Fitting a helical minibinder to a DUF1858 domain

A small helical protein offers a binder little surface, and that surface is chemically mixed. On the DUF1858 domain-containing protein from Azospirillum, the site combined leucine, isoleucine, phenylalanine and proline side chains with glutamates, arginines and a stretch of loop. The problem was to cover the nonpolar groups closely without stranding the charged ones away from water. All structures described here, and every gain, loss or unchanged result, were estimated by computation and not measured.

Target sequence: MPSSSDLVEDVLERWPSTIPVFLKHRMACPGCPMARFQTIAEVADDYGLATDALLDEFARAIAAEE

Starting binder, 79 residues: SLSFAELLRFLLELQKEDPKLSDDDLGEVAIRVVEASKGKSSFSKDMIKKTIKDYFKEEEPELLDEVMEAADKVLAEFN

In silico complex, binder last:
Amino acid sequence: MPSSSDLVEDVLERWPSTIPVFLKHRMACPGCPMARFQTIAEVADDYGLATDALLDEFARAIAAEE
Amino acid sequence: SLSFAELLRFLLELQKEDPKLSDDDLGEVAIRVVEASKGKSSFSKDMIKKTIKDYFKEEEPELLDEVMEAADKVLAEFN
Repeated sequence: MPSSSDLVEDVLERWPSTIPVFLKHRMACPGCPMARFQTIAEVADDYGLATDALLDEFARAIAAEE
Repeated sequence: SLSFAELLRFLLELQKEDPKLSDDDLGEVAIRVVEASKGKSSFSKDMIKKTIKDYFKEEEPELLDEVMEAADKVLAEFN
């Protein structure tokens, strides 16, 4: 399961089912070169989201794919 | 070819170009593109276009022509 310290790019690679969560929040700068170096905690902070809430959305998306 | 980050940006720009596209459409196309890459984190423009074509031909054939035109236009902005 994704954690707050995981890199955004690694989460997308390991769990493609998290893609709709990124789209929902319009995370337009997941496409910038710096996204490879941002953690889930950092991107949540940048978008004004509670990190735990974002991780819960990821967990639900991953579970629904199974 | 596009990275994961560029794929997401492409899909969001595609939706701006064709606002009839739902978030569900974008998400399903993205997942199918990633599955077609077989573990690669680099996605060719041809693979992306084929995935869009196959998805809309199957799921929303009335949108196929306009989506393909929009996809060609938006992909021209990527390397």

The binder presented two helices to the target. Its first helix carried Phe4, Ala5, Leu8, Leu12 and Gln15, and its second carried Asp23, Ala30, Ile31 and Val34. Each mutant was made from the incumbent, the best design up to that point, and compared with it.

The first mutant changed glutamate 6 to aspartate and leucine 12 to histidine. Glu6 had made no consistent contact, whereas Leu12 had packed against target Leu23 and Arg26. The pair was computed to be strongly unfavorable, and no reliable complex was predicted. A polar ring at a nonpolar contact was the likelier cause, although the mutations were not separated.

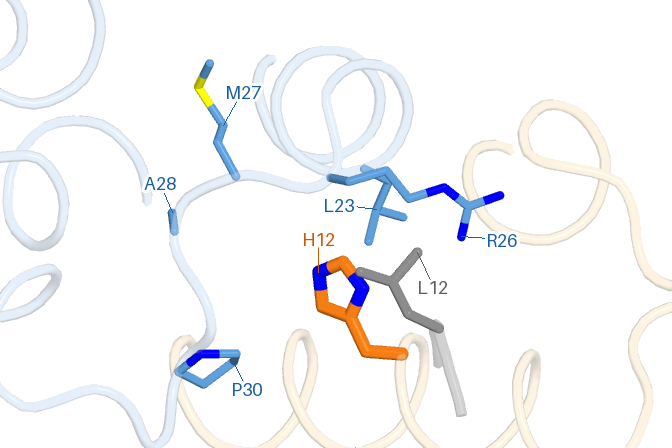
Leucine 12 to histidine near target Leu23, Arg26 and Ala28, with the old side chain gray, the new one orange and target residues blue. These views use one predicted model apiece and draw its polar contacts as dashes; the text follows the consensus of the predictions, so the two can differ.

The next combined phenylalanine 4 to tryptophan with glutamine 15 to serine. Phe4 had rested on target Glu9, Leu12 and Glu13, and Gln15 had hydrogen-bonded to target Arg26. This mutant underperformed in silico. Tryptophan left Glu9 and reached target Pro16 and Ile19, while serine only grazed Arg26. Either the displaced ring or the missing hydrogen bond could have been responsible.

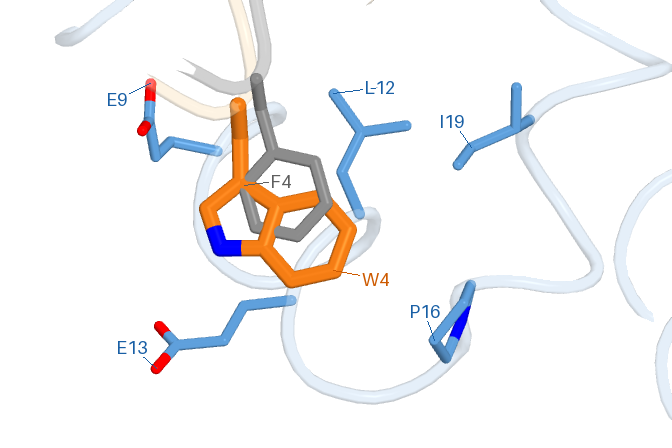
Phenylalanine 4 to tryptophan, with target Glu9, Leu12, Glu13, Pro16 and Ile19.

Changing aspartate 23 to leucine altered a binder residue that had formed a salt bridge with target Arg26. The computed effect was neutral, and the incumbent stayed. The new leucine only brushed target Leu23, Lys24 and Arg26, while binder Leu11 gained contact with target Leu23. The salt bridge was probably worth little, as is common for ion pairs exposed to water.

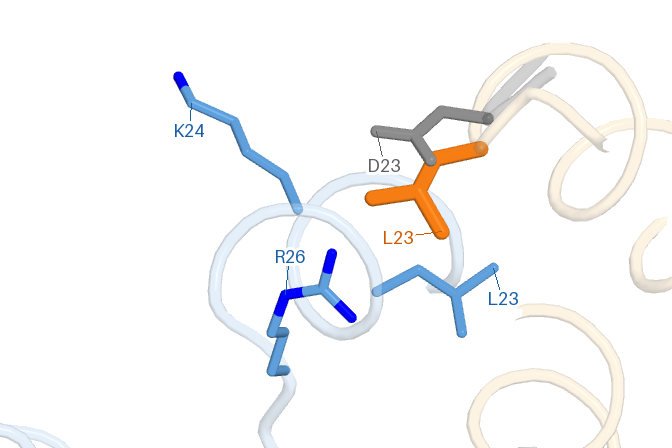
Aspartate 23 to leucine, with target Leu23, Lys24 and Arg26.

Leucine 12 to serine tested the contact with target Leu23 and Arg26 on its own. The mutant underperformed severely in silico, with no dependable placement on the target. Serine is short and polar, and presumably could not replace the nonpolar surface that leucine had supplied.

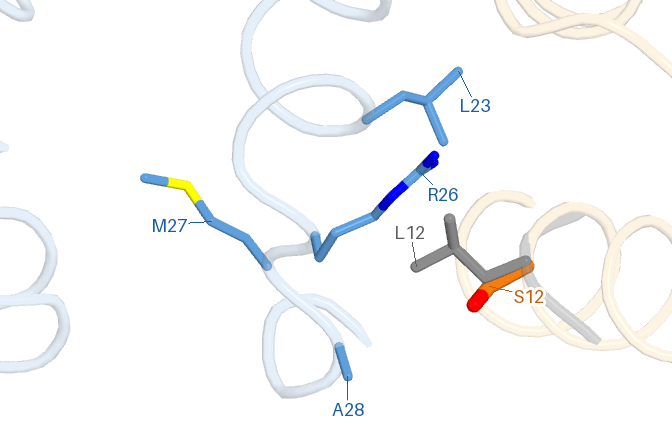
Leucine 12 to serine, laid onto the earlier design's pose beside target Leu23, Arg26, Met27 and Ala28.

Phenylalanine 4 to tyrosine was then paired with isoleucine 31 to leucine. The old residues had touched target Glu9, Leu12 and Glu13, and target Pro20, respectively. The combination was computed to be favorable and became the incumbent. Tyr4 kept the packing of phenylalanine, backbone hydrogen bonds now linked binder residues 4 and 5 to target Glu9, and Leu31 lay on target Pro16. Better seating of the first helix may explain the gain, but neither mutation could be credited alone.

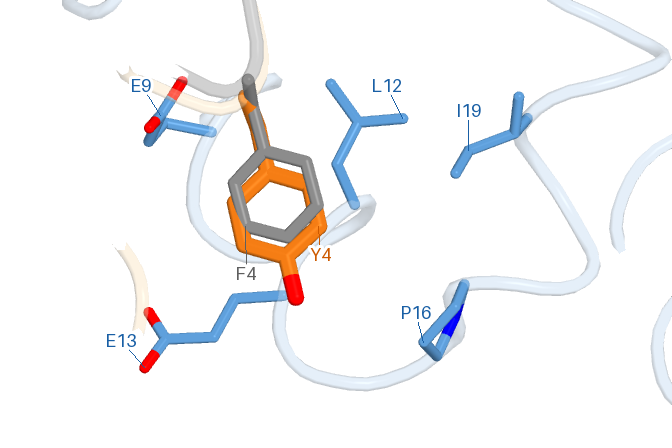
Phenylalanine 4 to tyrosine, with target Glu9, Leu12, Glu13, Pro16 and Ile19.

On the second helix, leucine 26 to tyrosine accompanied valine 34 to alanine. Leu26 had scarcely reached target Leu23, and Val34 had packed on target Pro16. The result was computed to be unfavorable. Tyr26 remained marginal and Ala34 still touched Pro16, but binder Leu31 slid from Pro16 to target Ser17, and binder Ser41 lost target Glu13. Despite new contacts from binder Tyr4 and Leu11, the smaller residue at 34 may have loosened the fit.

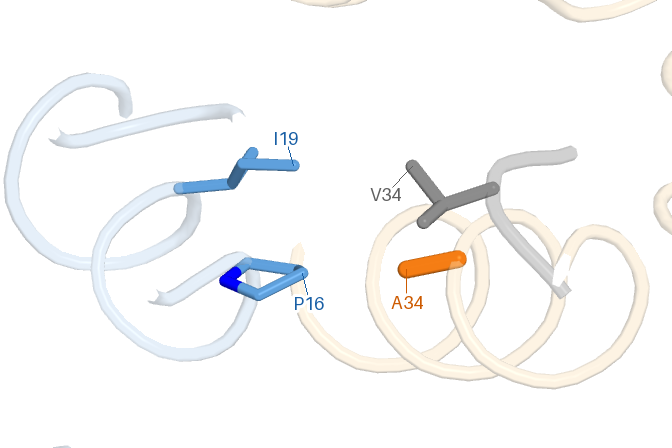
Valine 34 to alanine, with target Pro16 and Ile19.

Valine 34 to phenylalanine placed a larger group at the same contact with target Pro16. It was computed to be highly unfavorable, and the model could not settle on a binding arrangement. There was probably too little room between the helices for an aromatic ring.

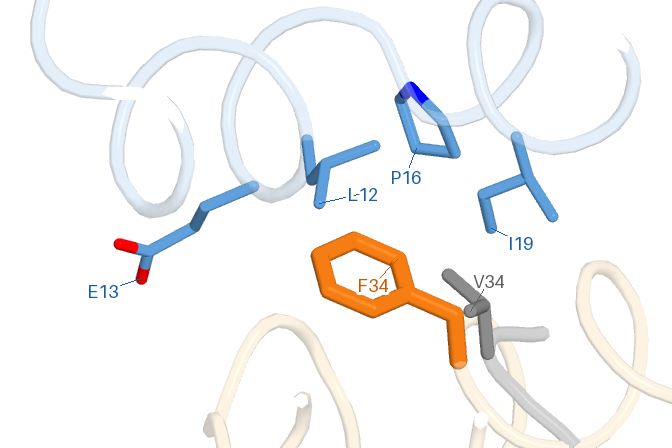
Valine 34 to phenylalanine, with target Leu12, Glu13, Pro16 and Ile19.

Leucine 8 to phenylalanine changed a side chain lodged against target Leu12, Phe22 and Leu23. This mutant fell far short of the incumbent in silico and yielded no credible complex. Both residues are hydrophobic, so the likely difficulty was shape: a rigid, flat ring cannot occupy the same space as a branched chain.

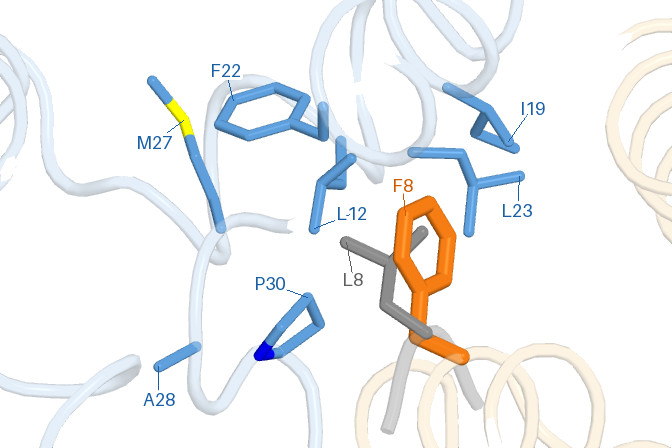
Leucine 8 to phenylalanine, with target Leu12, Ile19, Phe22 and Leu23.

Glycine 27 to serine added a small side chain where the second helix had barely met target Leu23. The mutant outperformed the incumbent in silico and replaced it. Ser27 packed on target Pro20, which Ile31 had covered in the starting design. It plausibly filled a small gap, and replacing flexible glycine may also have steadied the helix.

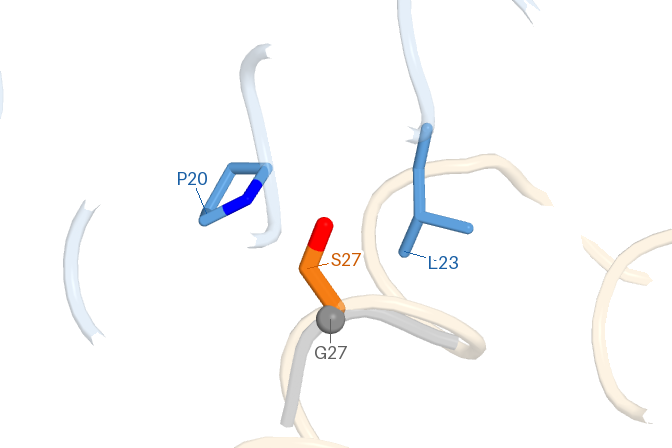
Glycine 27 to serine, with target Pro20 and Leu23.

Alanine 5 to isoleucine was made together with glutamate 13 to methionine. Ala5 had contributed a backbone hydrogen bond to target Glu9, and binder Glu13 had no lasting contact. Computed to be favorable, this pair was carried forward. Ile5 preserved the bond and packed on target Val8, Glu9, Met34 and Arg36, while Met13 reached target Pro30. Both extended the nonpolar contact, so either or both could have helped.

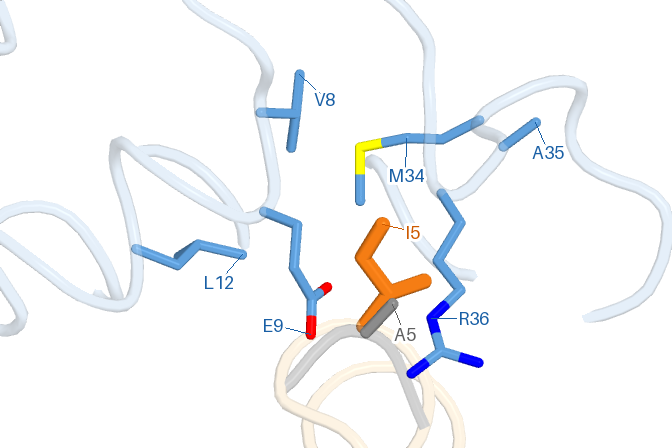
Alanine 5 to isoleucine, with target Val8, Glu9, Met34 and Arg36.

Another mutant joined serine 3 to asparagine with isoleucine 5 to phenylalanine. Ser3, in a loop, had lightly touched target Glu9 and Arg36, and Ile5 had made the contacts just described. It underperformed in silico. Asn3 only skimmed Arg36, and Phe5 exchanged target Met34 for target Leu12 and Ala35. Both backbone bonds to Glu9 disappeared, as did the contacts of binder Leu8 with target Ile19 and binder Leu31 with target Pro16. The ring may have nudged the binder out of place.

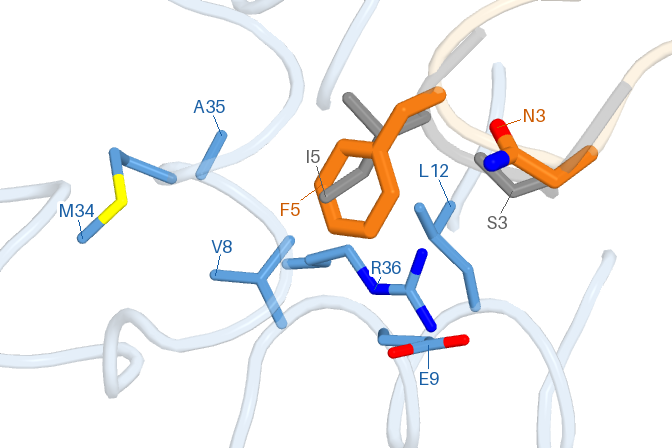
Isoleucine 5 to phenylalanine and serine 3 to asparagine, with target Val8, Glu9, Met34 and Arg36.

Leucine 8 to alanine trimmed a residue that by then contacted target Leu12, Ile19, Phe22 and Leu23. The mutation was computed to be unfavorable. Alanine made only glancing contact with target Leu23 and Ala28, and probably left a cavity. Together with the phenylalanine result, this suggested a space closely matched to leucine.

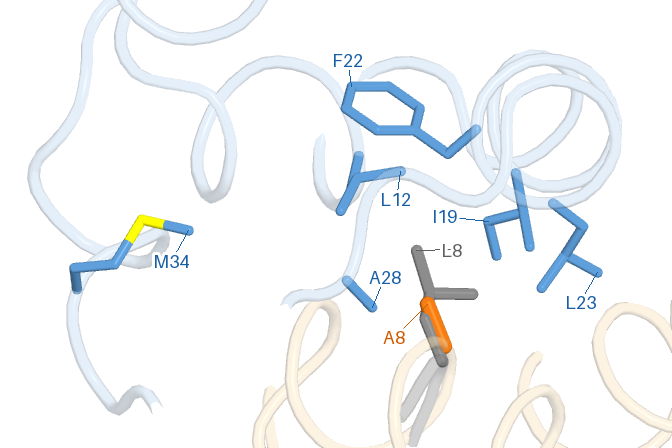
Leucine 8 to alanine, with target Leu12, Ile19, Phe22 and Leu23.

Leucine 12 to methionine exchanged one hydrophobic residue for another against target Leu23, Arg26, Ala28 and Cys29. The mutant underperformed in silico. Methionine lost Cys29 but kept the other contacts. Its nonpolar character apparently preserved the complex where serine had not, while its unbranched chain fitted less snugly than leucine.

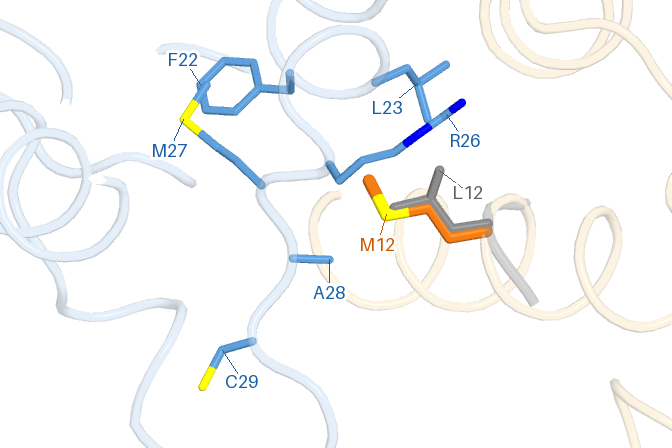
Leucine 12 to methionine, with target Leu23, Arg26, Ala28 and Cys29.

Glutamine 15 to asparagine shortened a side chain that now only grazed target Arg26. Computation found the change unfavorable. Asparagine grazed the same arginine, while binder Leu8 lost target Ile19 and binder Leu11 gained target Leu23. The local contacts did not explain the result, though asparagine is generally the poorer helix former.

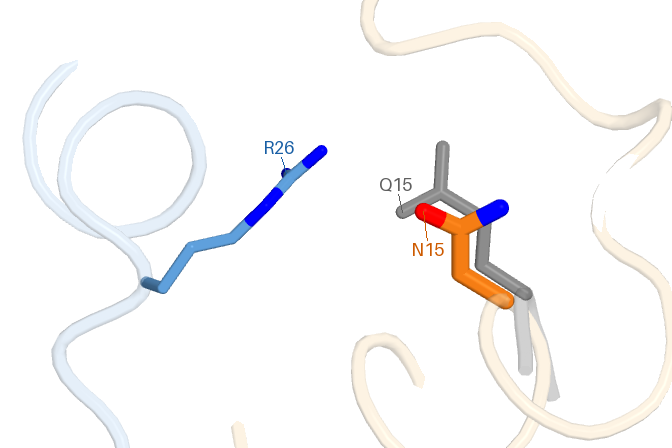
Glutamine 15 to asparagine, with target Arg26.

Isoleucine 5 to tyrosine was combined with leucine 8 to tryptophan. Ile5 had covered target Val8, Glu9, Met34 and Arg36, and Leu8 the patch around target Phe22. The mutant underperformed by a wide margin in silico, and no trustworthy complex emerged. Crowding was the probable cause, since even phenylalanine had failed at position 8.

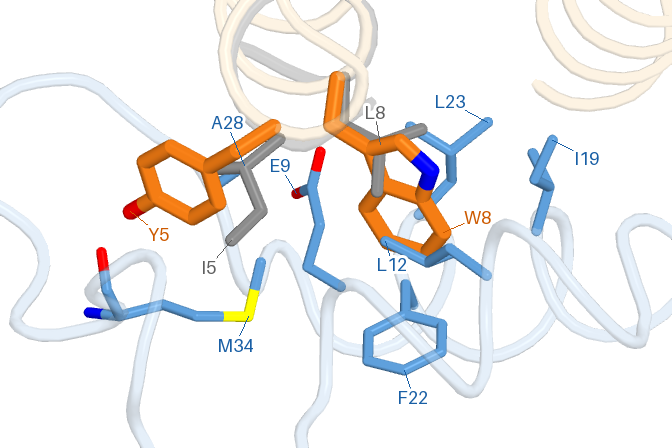
Isoleucine 5 to tyrosine and leucine 8 to tryptophan, laid onto the earlier design's pose near target Glu9, Leu12, Phe22 and Met34.

Arginine 9 to phenylalanine came with valine 34 to leucine. Arg9 had packed on target Ala28 and hydrogen-bonded to its backbone, and Val34 had rested on target Pro16. These mutations were computed to be unfavorable. Phe9 moved to target Pro30 and Ala35, and Leu34 added target Ile19. Other packing appeared too, but binder Ile5 left target Val8 and the backbone bonds to target Glu9 vanished. The added nonpolar contact seemingly did not repay the lost hydrogen bonds.

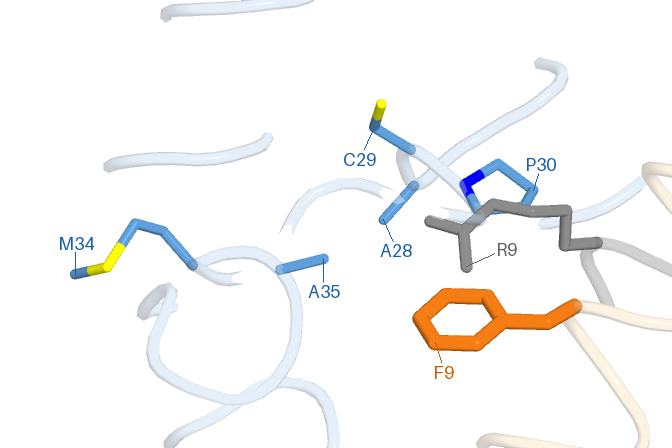
Arginine 9 to phenylalanine, with target Ala28, Cys29, Pro30 and Ala35.

Serine 3 to arginine lengthened the loop residue that sat at the fringe of target Glu9 and Arg36. In silico, the mutant underperformed. Arg3 lay close to Arg36, making repulsion between positive charges a likely reason. Binder Ile5 gained target Leu12, but binder Leu12 lost target Ala28.

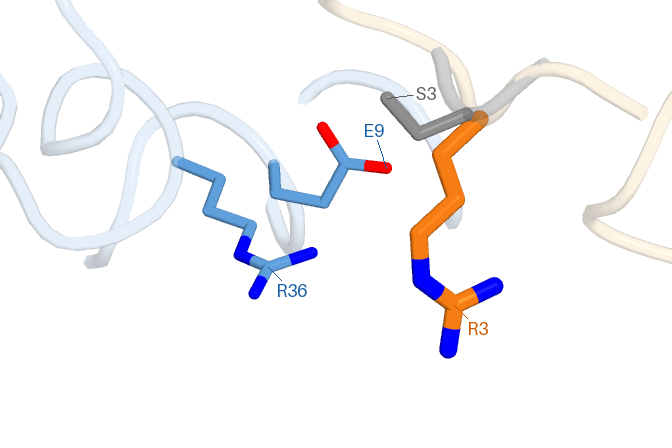
Serine 3 to arginine, with target Glu9 and Arg36.

Leucine 12 to lysine introduced a charge where the binder had met target Leu23, Arg26, Ala28 and Cys29. The computed effect was strongly unfavorable, leaving the binder without a well-defined position. Like histidine and serine, lysine brought a polar group to a nonpolar contact, and its charge may also have opposed Arg26.

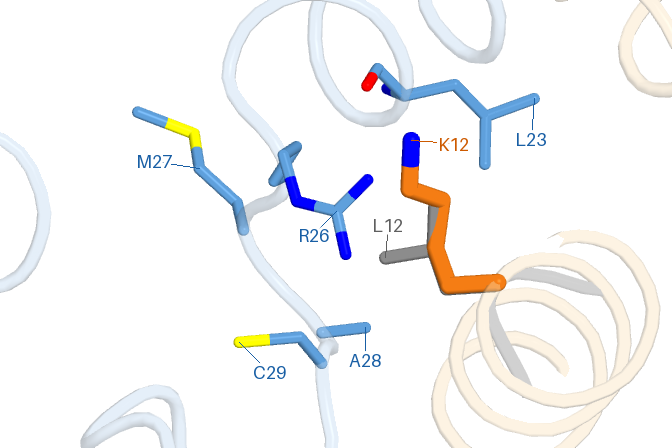
Leucine 12 to lysine, laid onto the earlier design's pose beside target Leu23, Arg26, Ala28 and Cys29.

Tyrosine 4 to tryptophan enlarged the ring on target Glu9, Leu12 and Glu13, at a residue that also had a backbone bond to Glu9. The mutant underperformed in silico. Tryptophan again shifted toward target Pro16 and Ile19. Both backbone bonds to Glu9 were lost, and binder Leu8 lost Ile19, suggesting that the larger ring displaced its neighbors.

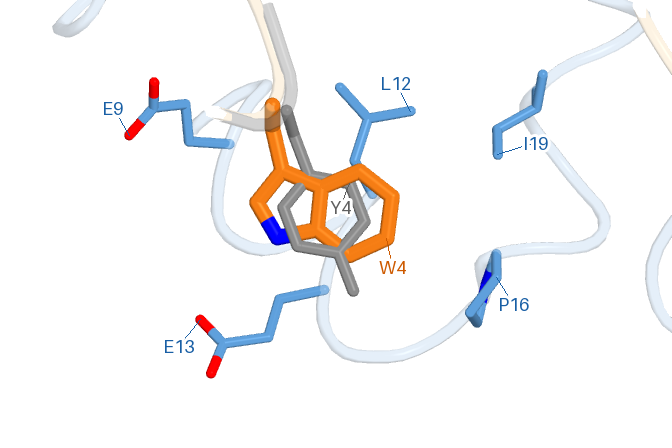
Tyrosine 4 to tryptophan, with target Glu9, Leu12, Glu13, Pro16 and Ile19.

The best design overall therefore carried Tyr4, Ile5, Met13, Ser27 and Leu31. It far outperformed the starting binder in silico, and its interface was predicted with confidence.

Final sequence: SLSYIELLRFLLMLQKEDPKLSDDDLSEVALRVVEASKGKSSFSKDMIKKTIKDYFKEEEPELLDEVMEAADKVLAEFN

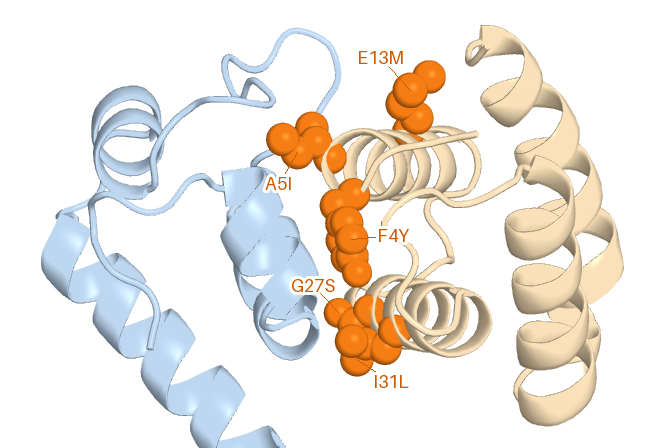
The final complex, with the target pale blue, the binder pale orange and side chains differing from the start as orange spheres.

For this target, the predictions favored a nonpolar interface of closely matched shape. Binder Leu8 and Leu12 carried its center, the former against target Leu12, Ile19, Phe22 and Leu23, and the latter against target Leu23, Arg26, Ala28 and Cys29. Nearby, they favored tyrosine at 4 and isoleucine at 5, with backbone bonds to target Glu9, along with Arg9 on target Ala28 and methionine at 13 on target Pro30. The second helix did best with modest side chains: Ser27 on target Pro20, Ala30 on target Ile19, and Leu31 and Val34 on target Pro16. The preferences at 5, 9, 13 and 31, and for tyrosine over phenylalanine at 4, rested on paired mutations and were less certain.

The predictions disfavored aromatic rings at binder positions 8 and 34, tryptophan at 4, alanine at 8, polar or charged residues at 12, a shorter side chain at 15, and a positive charge at 3 beside target Arg36. The salt bridge from binder Asp23 appeared dispensable.